Designing a minibinder against a CheW-like domain

We start with a 71-residue minibinder whose two helices, joined by a loop, lie against a CheW-like domain-containing protein from Gammaproteobacteria.

Target: MSSNASAAYIKLAEYNQRCREQAKDLPMQQDAVSYWSGVGFVLDGKKYVAPLDEVSEILSVPAYTRIPGARSWMKGVANVRGRLMTVMDLSGFLEKSSPVQEKRRRLLVLDQDDLYTGMAVDEVLGMQHFPIDEFVESLPVSDTSVTNFVRGAYRREGEYWSVFSLTRLAEDPRFMQVARTG

Starting design: SSDDELEKIVRKFLRNMKLLAQILESFKKYAETEEEDYSDEEYEAFVNMVEDFLKKTIKEFKKELKELKKQ

Modelled complex:
């Protein structure tokens, strides 16, 4: 019995990387063909995919308590099954607006070490799977507000899905600053 | 091992306290600047949330330590 969520994805990605390195001379066998998985979502009319191991769950936006003095995109805190989760407006953080009513938006939940936060997005498109060899590191430049958080894209059926790293977002100095700066 | 379990329990508690500290820093700044964004009702909801968070965090910490001692 092993975790099938984030840990399993990490192990598969590590395995595929080693297989590609070992296949310099010859193609690896099909047991090395793996899919990269992520959670598809929409933000500002564009499709993204968050790495599966960075999304612990997907929630409807819960009733939250506003935090006095907080930044406008830090909507508040909510009690989720006995844990206190920050609720963040990802569109607001990126200095964009969302046409979707808050109650219809969904949260992508990041649950790592020092963070338990839900990031509201316009729409969740469900689990997405891509063959790992369809990854492209260079992207057509379209939106500089997300450049630091996008790791590349997967091409599928004539469409690009930008890989949006929630971990990179969490490393942004502004992300964990609840209070407004002077 | 029980060392690993203890570390996880303590890390979880510290994570919750770190978040509370950031929330309280935000509240302190609000009180110092007298911003007009919050009603008395919202203020009361915030204070109740802090109280509830502390109660639940301490309760969970105690529960996890008790479970560890049974091992």
């Amino acid at each position: 019995m092993s975790s099938n969520a984030s840990a399993a994805y990490i192990k598969l990605a590590e395995y595929n990387q080693r297989c590609r390195e070992q296949a310099k001379d010859l193609p690896m066998q099909q047991d090395a063909v793996s899919y990269w998985s992520g959670v598809g979502f929409v933000l500002d009319g564009k499709k993204y995919v968050a790495p599966l191991d960075e999304v612990s769950e997907i929630l409807s936006v819960p009733a939250y308590t506003r935090i006095p003095g907080a930044r406008s995109w830090m909507k508040g805190v909510a009690n989720v099954r006995g844990r206190l989760m920050t609720v963040m407006d990802l569109s607001g953080f990126l200095e964009k607006s969302s046409p979707v009513q808050e109650k219809r938006r969904r949260l992508l939940v990041l649950d790592q070490d020092d963070l338990y936060t839900g990031m509201a997005v316009d729409e969740v498109l469900g689990m997405q799977h891509f063959p790992i060899d369809e990854f492209v590191e260079s992207l057509p430049v379209s939106d500089t507000s997300v450049t630091n958080f996008v790791r590349g894209a997967y091409r599928r059926e004539g469409e690009y899905w930008s890989v949006f790293s929630l971990t990179r977002l969490a490393e942004d100095p502004r992300f964990m600053q609840v209070a407004r700066t002077g | 091992s029980s060392d690993d379990e203890l570390e996880k329990i303590v890390r979880k508690f510290l994570r919750n306290m770190k978040l509370l500290a950031q929330i309280l820093e935000s509240f302190k700044k609000y009180a110092e600047t007298e911003e007009e964004d919050y009603s008395d009702e919202e203020y009361e909801a915030f204070v109740n949330m802090v109280e509830d968070f502390l109660k639940k965090t301490i309760k969970e910490f105690k529960k996890e330590l008790k479970e560890l001692k049974k091992q």

The binder's Leu19, Met49 and Phe53 rest on a strand surface around target Leu84. Its Ile23, Phe27, Tyr30, Tyr38 and Phe46 gather around the target loop bearing Ile67 and Pro68, and its Glu42 forms a salt bridge with target Arg66. All structures and binding effects here are computed predictions, not experimental results.

Step 1. Phe27Leu/Phe46Ala is predicted to improve binding greatly, and becomes the best design so far. On the first helix, Leu27 keeps the phenylalanine's contact with target Pro68. On the second, Ala46 also touches Pro68 but gives up target Ile67. Two large rings may have crowded this loop, though we cannot tell which replacement matters more.

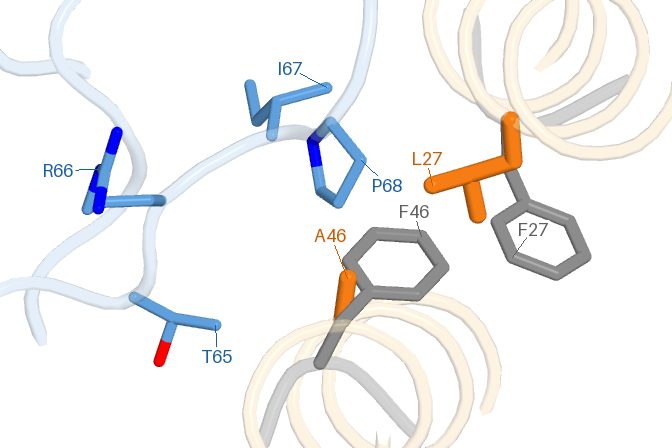
Phe27Leu/Phe46Ala beside target Thr65 to Pro68, with old side chains gray, new ones orange and target residues blue. These views use one predicted model apiece and draw its polar contacts as dashes; the text counts only contacts that most of the models share.

Step 2. Ser26Ile/Met49Phe comes out ahead in the prediction, and we carry it forward. Ser26 made hydrogen bonds to the target backbone from Pro68 to Ala70; isoleucine trades them for packing against Ile67, while still touching Gly69 and Ala179. Phe49 extends the methionine's contacts with target Thr65 and Val77 to Ala78, Asn79 and Leu84. Binder Asn16 also gains a hydrogen bond to the backbone of target Gly82. Broader nonpolar burial plausibly outweighs the lost bonds.

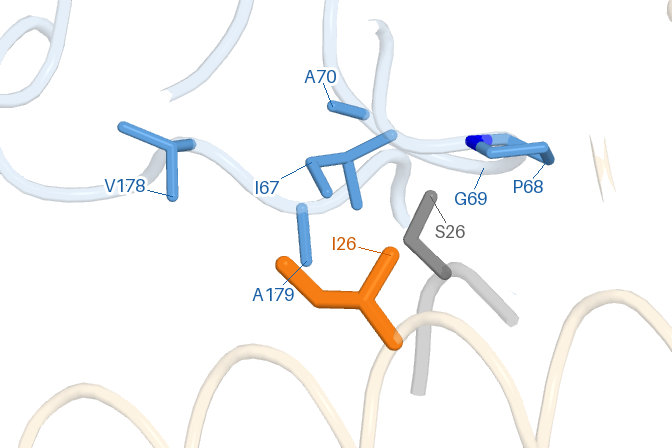
Ser26Ile with target Ile67 to Ala70, Val178 and Ala179.

Step 3. With Tyr38Phe/Ala46Val, predicted affinity decreases sharply, so we discard the pair. In the binder's loop, Phe38 keeps target Pro68 but exchanges Arg66 for Arg180. Val46 presses on Pro68, which alanine only grazed, and binder Leu27 loses its hold on target Ile67 and Pro68. Perhaps added bulk at 46 displaces a useful neighbor.

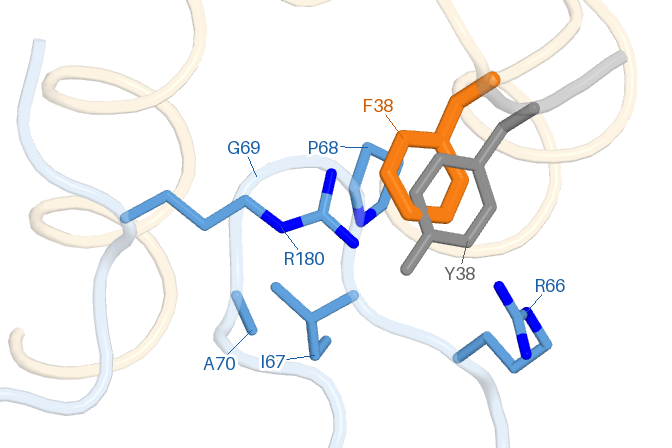
Tyr38Phe near target Arg66, Pro68 and Arg180.

Step 4. Arg15Met/Leu27Ile/Asp37Leu/Glu42Ile is expected to hurt badly and is dropped. The prediction finds no reliable placement, so we know only what the old residues did. Binder Arg15, Asp37 and Glu42 formed salt bridges with target Asp114, Arg180 and Arg66, respectively, and Leu27 lay against target Ile67 and Pro68. Removing those charged partners together is a plausible cause.

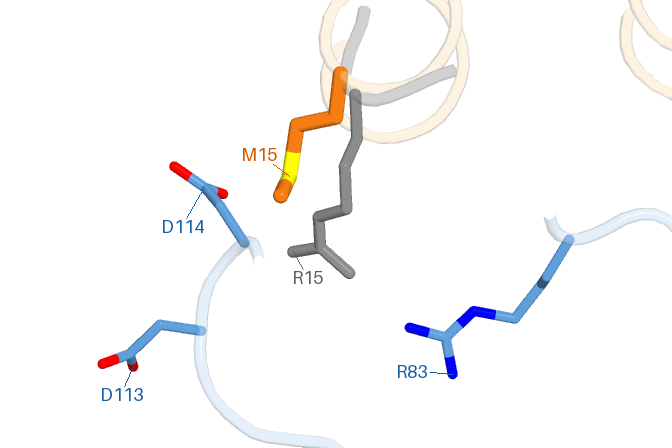
Arg15Met laid onto the earlier design's pose, near target Arg83, Asp113 and Asp114.

Step 5. Leu27Phe/Tyr30Phe comes out behind in the prediction, and we keep the step 2 design. The restored Phe27 touches target Ile67 but loses Pro68, whereas Phe30 covers target Pro68 and Gly69 as tyrosine did. Read alongside step 1, this suggests that leucine fits position 27 better, although the missing hydroxyl at 30 may contribute.

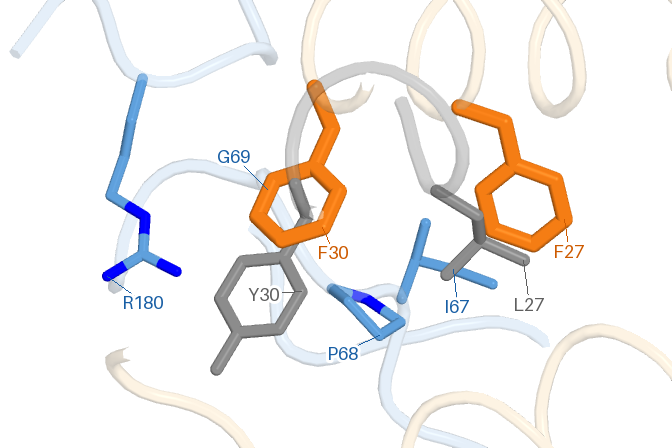
Leu27Phe/Tyr30Phe against target Ile67, Pro68 and Gly69.

Step 6. Asp4Glu/Tyr38Glu is predicted to stabilize the complex, giving a new best design so far. Position 4 has no lasting target contact before or after. Glu38 gives up the tyrosine's packing on target Arg66 and Pro68, while binder Glu42 now lies against Arg66. The loop's aromatic ring appears dispensable, but the contacts do not clearly explain the gain.

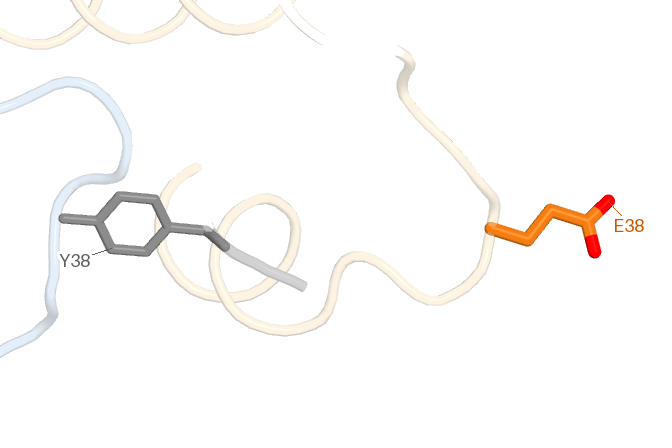
Tyr38Glu, with the old binder laid onto the new pose and no target residue close enough to draw.

Step 7. Ile26Val/Tyr30Glu is predicted to impair binding and is set aside. Val26 retains the isoleucine's target partners and adds Val178. Glu30, however, loses target Gly69, and binder Leu27 and Tyr43 both leave target Pro68. A flexible, charged side chain probably covers this loop less well than a ring, though the smaller valine may share the cost.

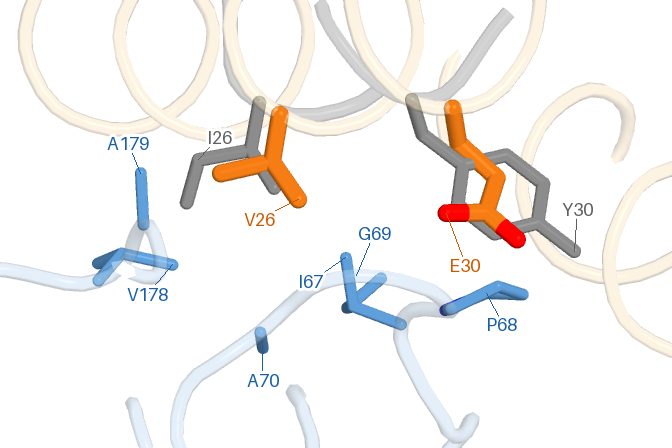
Ile26Val/Tyr30Glu with target Ile67 to Ala70, Val178 and Ala179.

Step 8. Predicted affinity decreases with Arg15Lys/Asn16Tyr, so neither replacement stays. On the first helix, Lys15 touches target Asp113 without the arginine's backbone hydrogen bond. Tyr16 rests on target Leu84, where asparagine bonded to the backbone of Gly82 and Leu84. Binder Lys18 also loses its salt bridge to target Asp114. The ring's packing seems a poor exchange for these polar links.

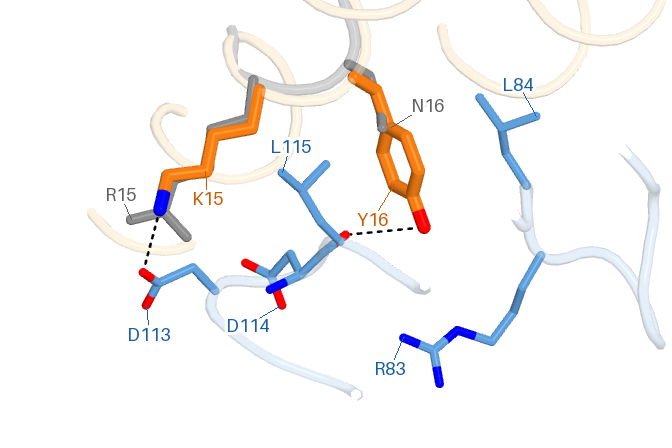
Arg15Lys/Asn16Tyr near target Arg83, Leu84, Asp113 and Asp114, with the old binder laid onto the new pose.

Step 9. Leu19Phe/Tyr43Leu/Phe53Asn/Lys56Asn comes out far behind in the prediction and is not kept. The binder shifts, and Phe19 leaves target Leu84 for a patch including Met74, Met176 and Val178. Leu43 loses target Pro68, and Asn56 makes no lasting contact. Asn53 keeps only Leu84 from the target surface that phenylalanine covered, and binder Asn16 loses its backbone bonds. The new contacts apparently cannot replace the original grip around Leu84.

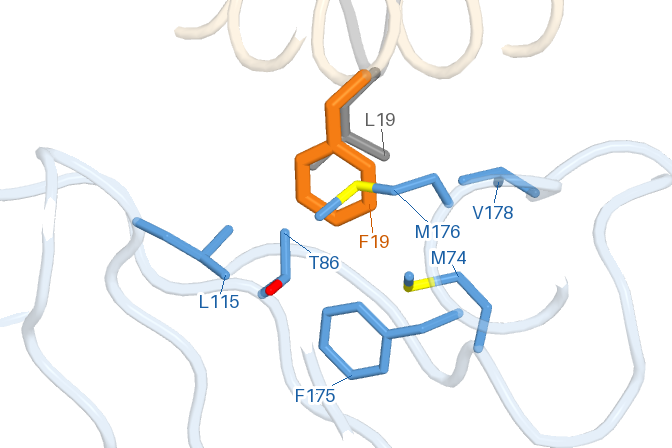
Leu19Phe near target Met74, Thr86, Met176 and Val178, with the old binder laid onto the new pose.

Step 10. Arg15Lys/Leu20Val/Leu27Phe/Ile58Thr is predicted to destabilize the complex severely, and we leave it behind. No dependable pose emerges. Previously, Arg15 bonded to the backbone of target Asp113, Leu20 touched target Leu84, Leu27 met target Ile67 and Pro68, and Ile58 had no steady contact. Lys15 and Phe27 have each appeared in an unfavorable step already, but neither is isolated here.

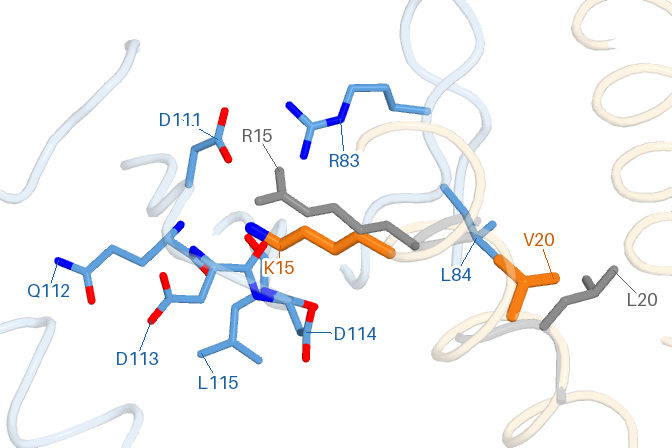
Arg15Lys/Leu20Val laid onto the earlier design's pose, near target Arg83, Leu84, Asp113 and Asp114.

Step 11. Ile26Leu/Phe49Met is expected to hurt, so the step 6 design stands. Leu26 adds target Ala70 to the isoleucine's contacts, while Met49 loses target Thr65 and picks up Asn79. The binder shifts, breaking the bonds from its Asn16 to the target backbone. Branched isoleucine and rigid phenylalanine may seat the helices more precisely than these similarly nonpolar alternatives.

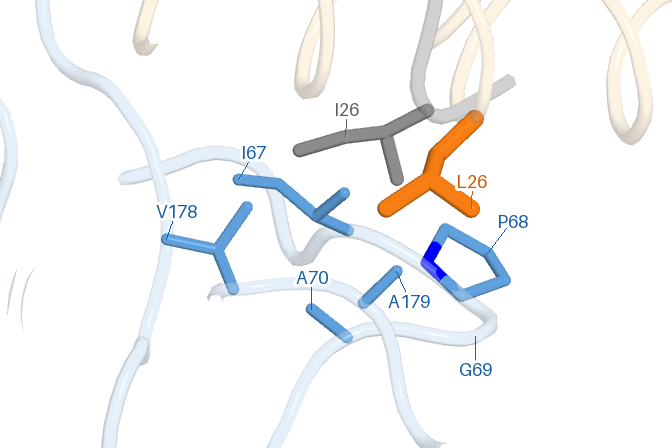
Ile26Leu with target Ile67 to Ala70, Val178 and Ala179.

Step 12. Tyr30Asn/Lys56Leu brings a large decrease in predicted affinity and is discarded. Asn30 still touches target Pro68 and Gly69, and Leu56, like lysine, only brushes the target near Asn79. Farther away, binder Asn16 loses its backbone bonds and Lys18 its salt bridge to target Asp114. Those losses may explain the result, though the local contacts do not show why they occur.

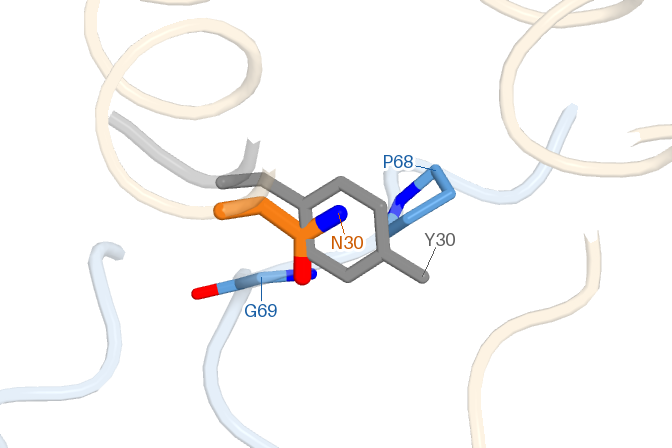
Tyr30Asn beside target Pro68 and Gly69.

Step 13. Leu27Lys/Glu42Val is predicted to impair binding heavily and goes no further. The binder has no convincing placement. Lysine puts a charge where leucine met the nonpolar target residues Ile67 and Pro68, and valine cannot make the glutamate's salt bridge with target Arg66. Either mismatch could be costly.

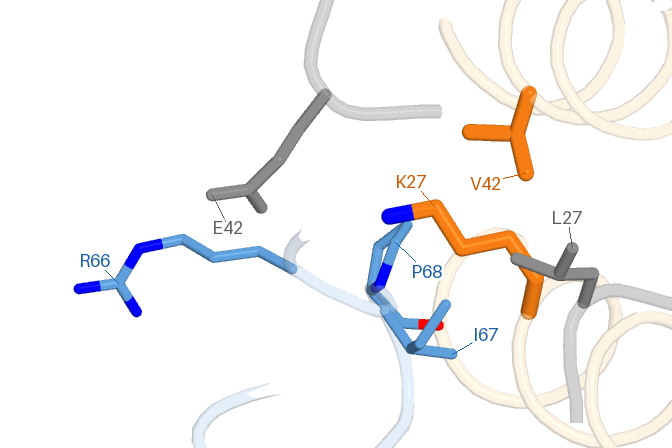
Leu27Lys/Glu42Val laid onto the earlier design's pose, near target Arg66, Ile67 and Pro68.

Step 14. With Leu19Ala/Ile26Gln/Tyr30Asp/Phe49Tyr, the design comes out well behind in the prediction and is dropped. Again the pose is uncertain. Leu19 and Phe49 covered the target's strands around Leu84, while Ile26 and Tyr30 covered its loop around Gly69. Shrinking one side chain and making the others more polar probably weakens both patches at once.

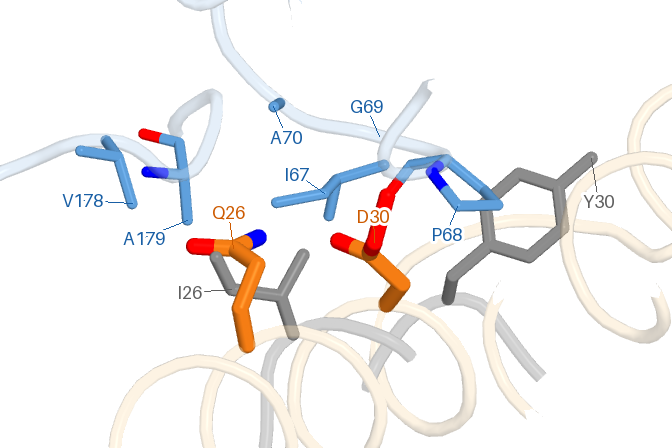
Ile26Gln/Tyr30Asp with target Ile67 to Ala70, Val178 and Ala179.

Step 15. Arg15Val/Leu19Arg/Phe53Leu/Lys56Phe leaves predicted affinity essentially unchanged, and the best design so far stays. Val15 touches target Asp114 in place of the arginine's bond to Asp113. Arg19 still lies against target Leu84, and adds hydrogen bonds to its backbone and to Thr86. Leu53 covers less than phenylalanine, keeping target Gly82 and Leu84, while Phe56 reaches Gly82. Gains and losses may cancel.

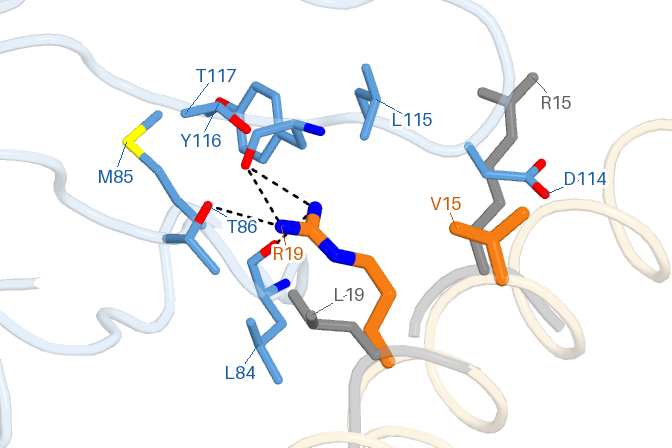
Arg15Val/Leu19Arg near target Leu84, Thr86, Asp114 and Tyr116.

Step 16. Lys8Ala/Arg15Gln/Leu20Ala/Ile58Thr is expected to help, and we adopt it. Arg15 bonded to the backbone of target Asp113 but sat near the positively charged Arg83; neutral Gln15 instead forms a hydrogen bond with Arg83. Ala20 largely withdraws from target Leu84, and positions 8 and 58 remain without steady contacts. Turning repulsion into a bond is a reasonable explanation, though the replacements are not tested separately.

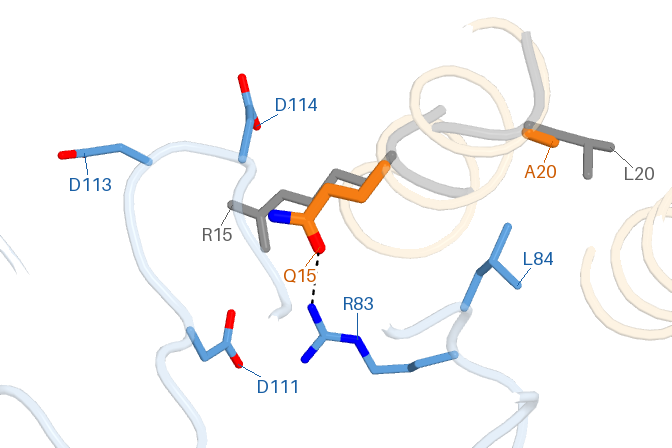
Arg15Gln/Leu20Ala near target Arg83, Leu84, Asp113 and Asp114.

The step 16 design is the best overall, combining steps 1, 2, 6 and 16. It comes out far ahead of the start in the prediction, with a confidently modelled interface.

Final design: SSDEELEAIVRKFLQNMKLAAQILEILKKYAETEEEDESDEEYEAAVNFVEDFLKKTTKEFKKELKELKKQ

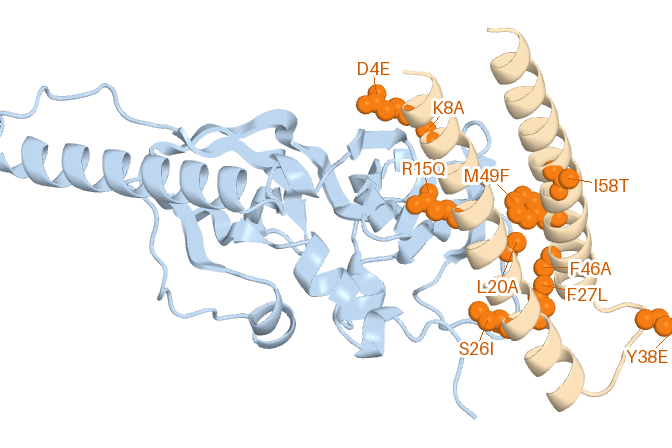
The final complex, with the target pale blue, the binder pale orange and side chains that differ from the start as orange spheres.

So what does this target want? Because replacements came in groups, preferences at single positions remain inferences. Around the target's Ile67 and Pro68 loop, the predictions favor closely fitted packing from binder Ile23, Ile26, Leu27 and Tyr30, with a small alanine at 46. On the target's strands, they favor phenylalanine at binder position 49, a sizable nonpolar side chain at 53, and leucine at 19, where arginine is also tolerated in one combination.

Around those patches, the predictions favor specific polar partners: binder Glu42 for target Arg66, Lys18 for target Asp114, Gln15 for target Arg83, and Asn16 for the backbone of target Gly82 and Leu84. They argue against a ring or a charge at binder position 27, extra bulk at 46, smaller polar residues at 30, a nonpolar residue at 42, and changes that pull Asn16 off the target backbone.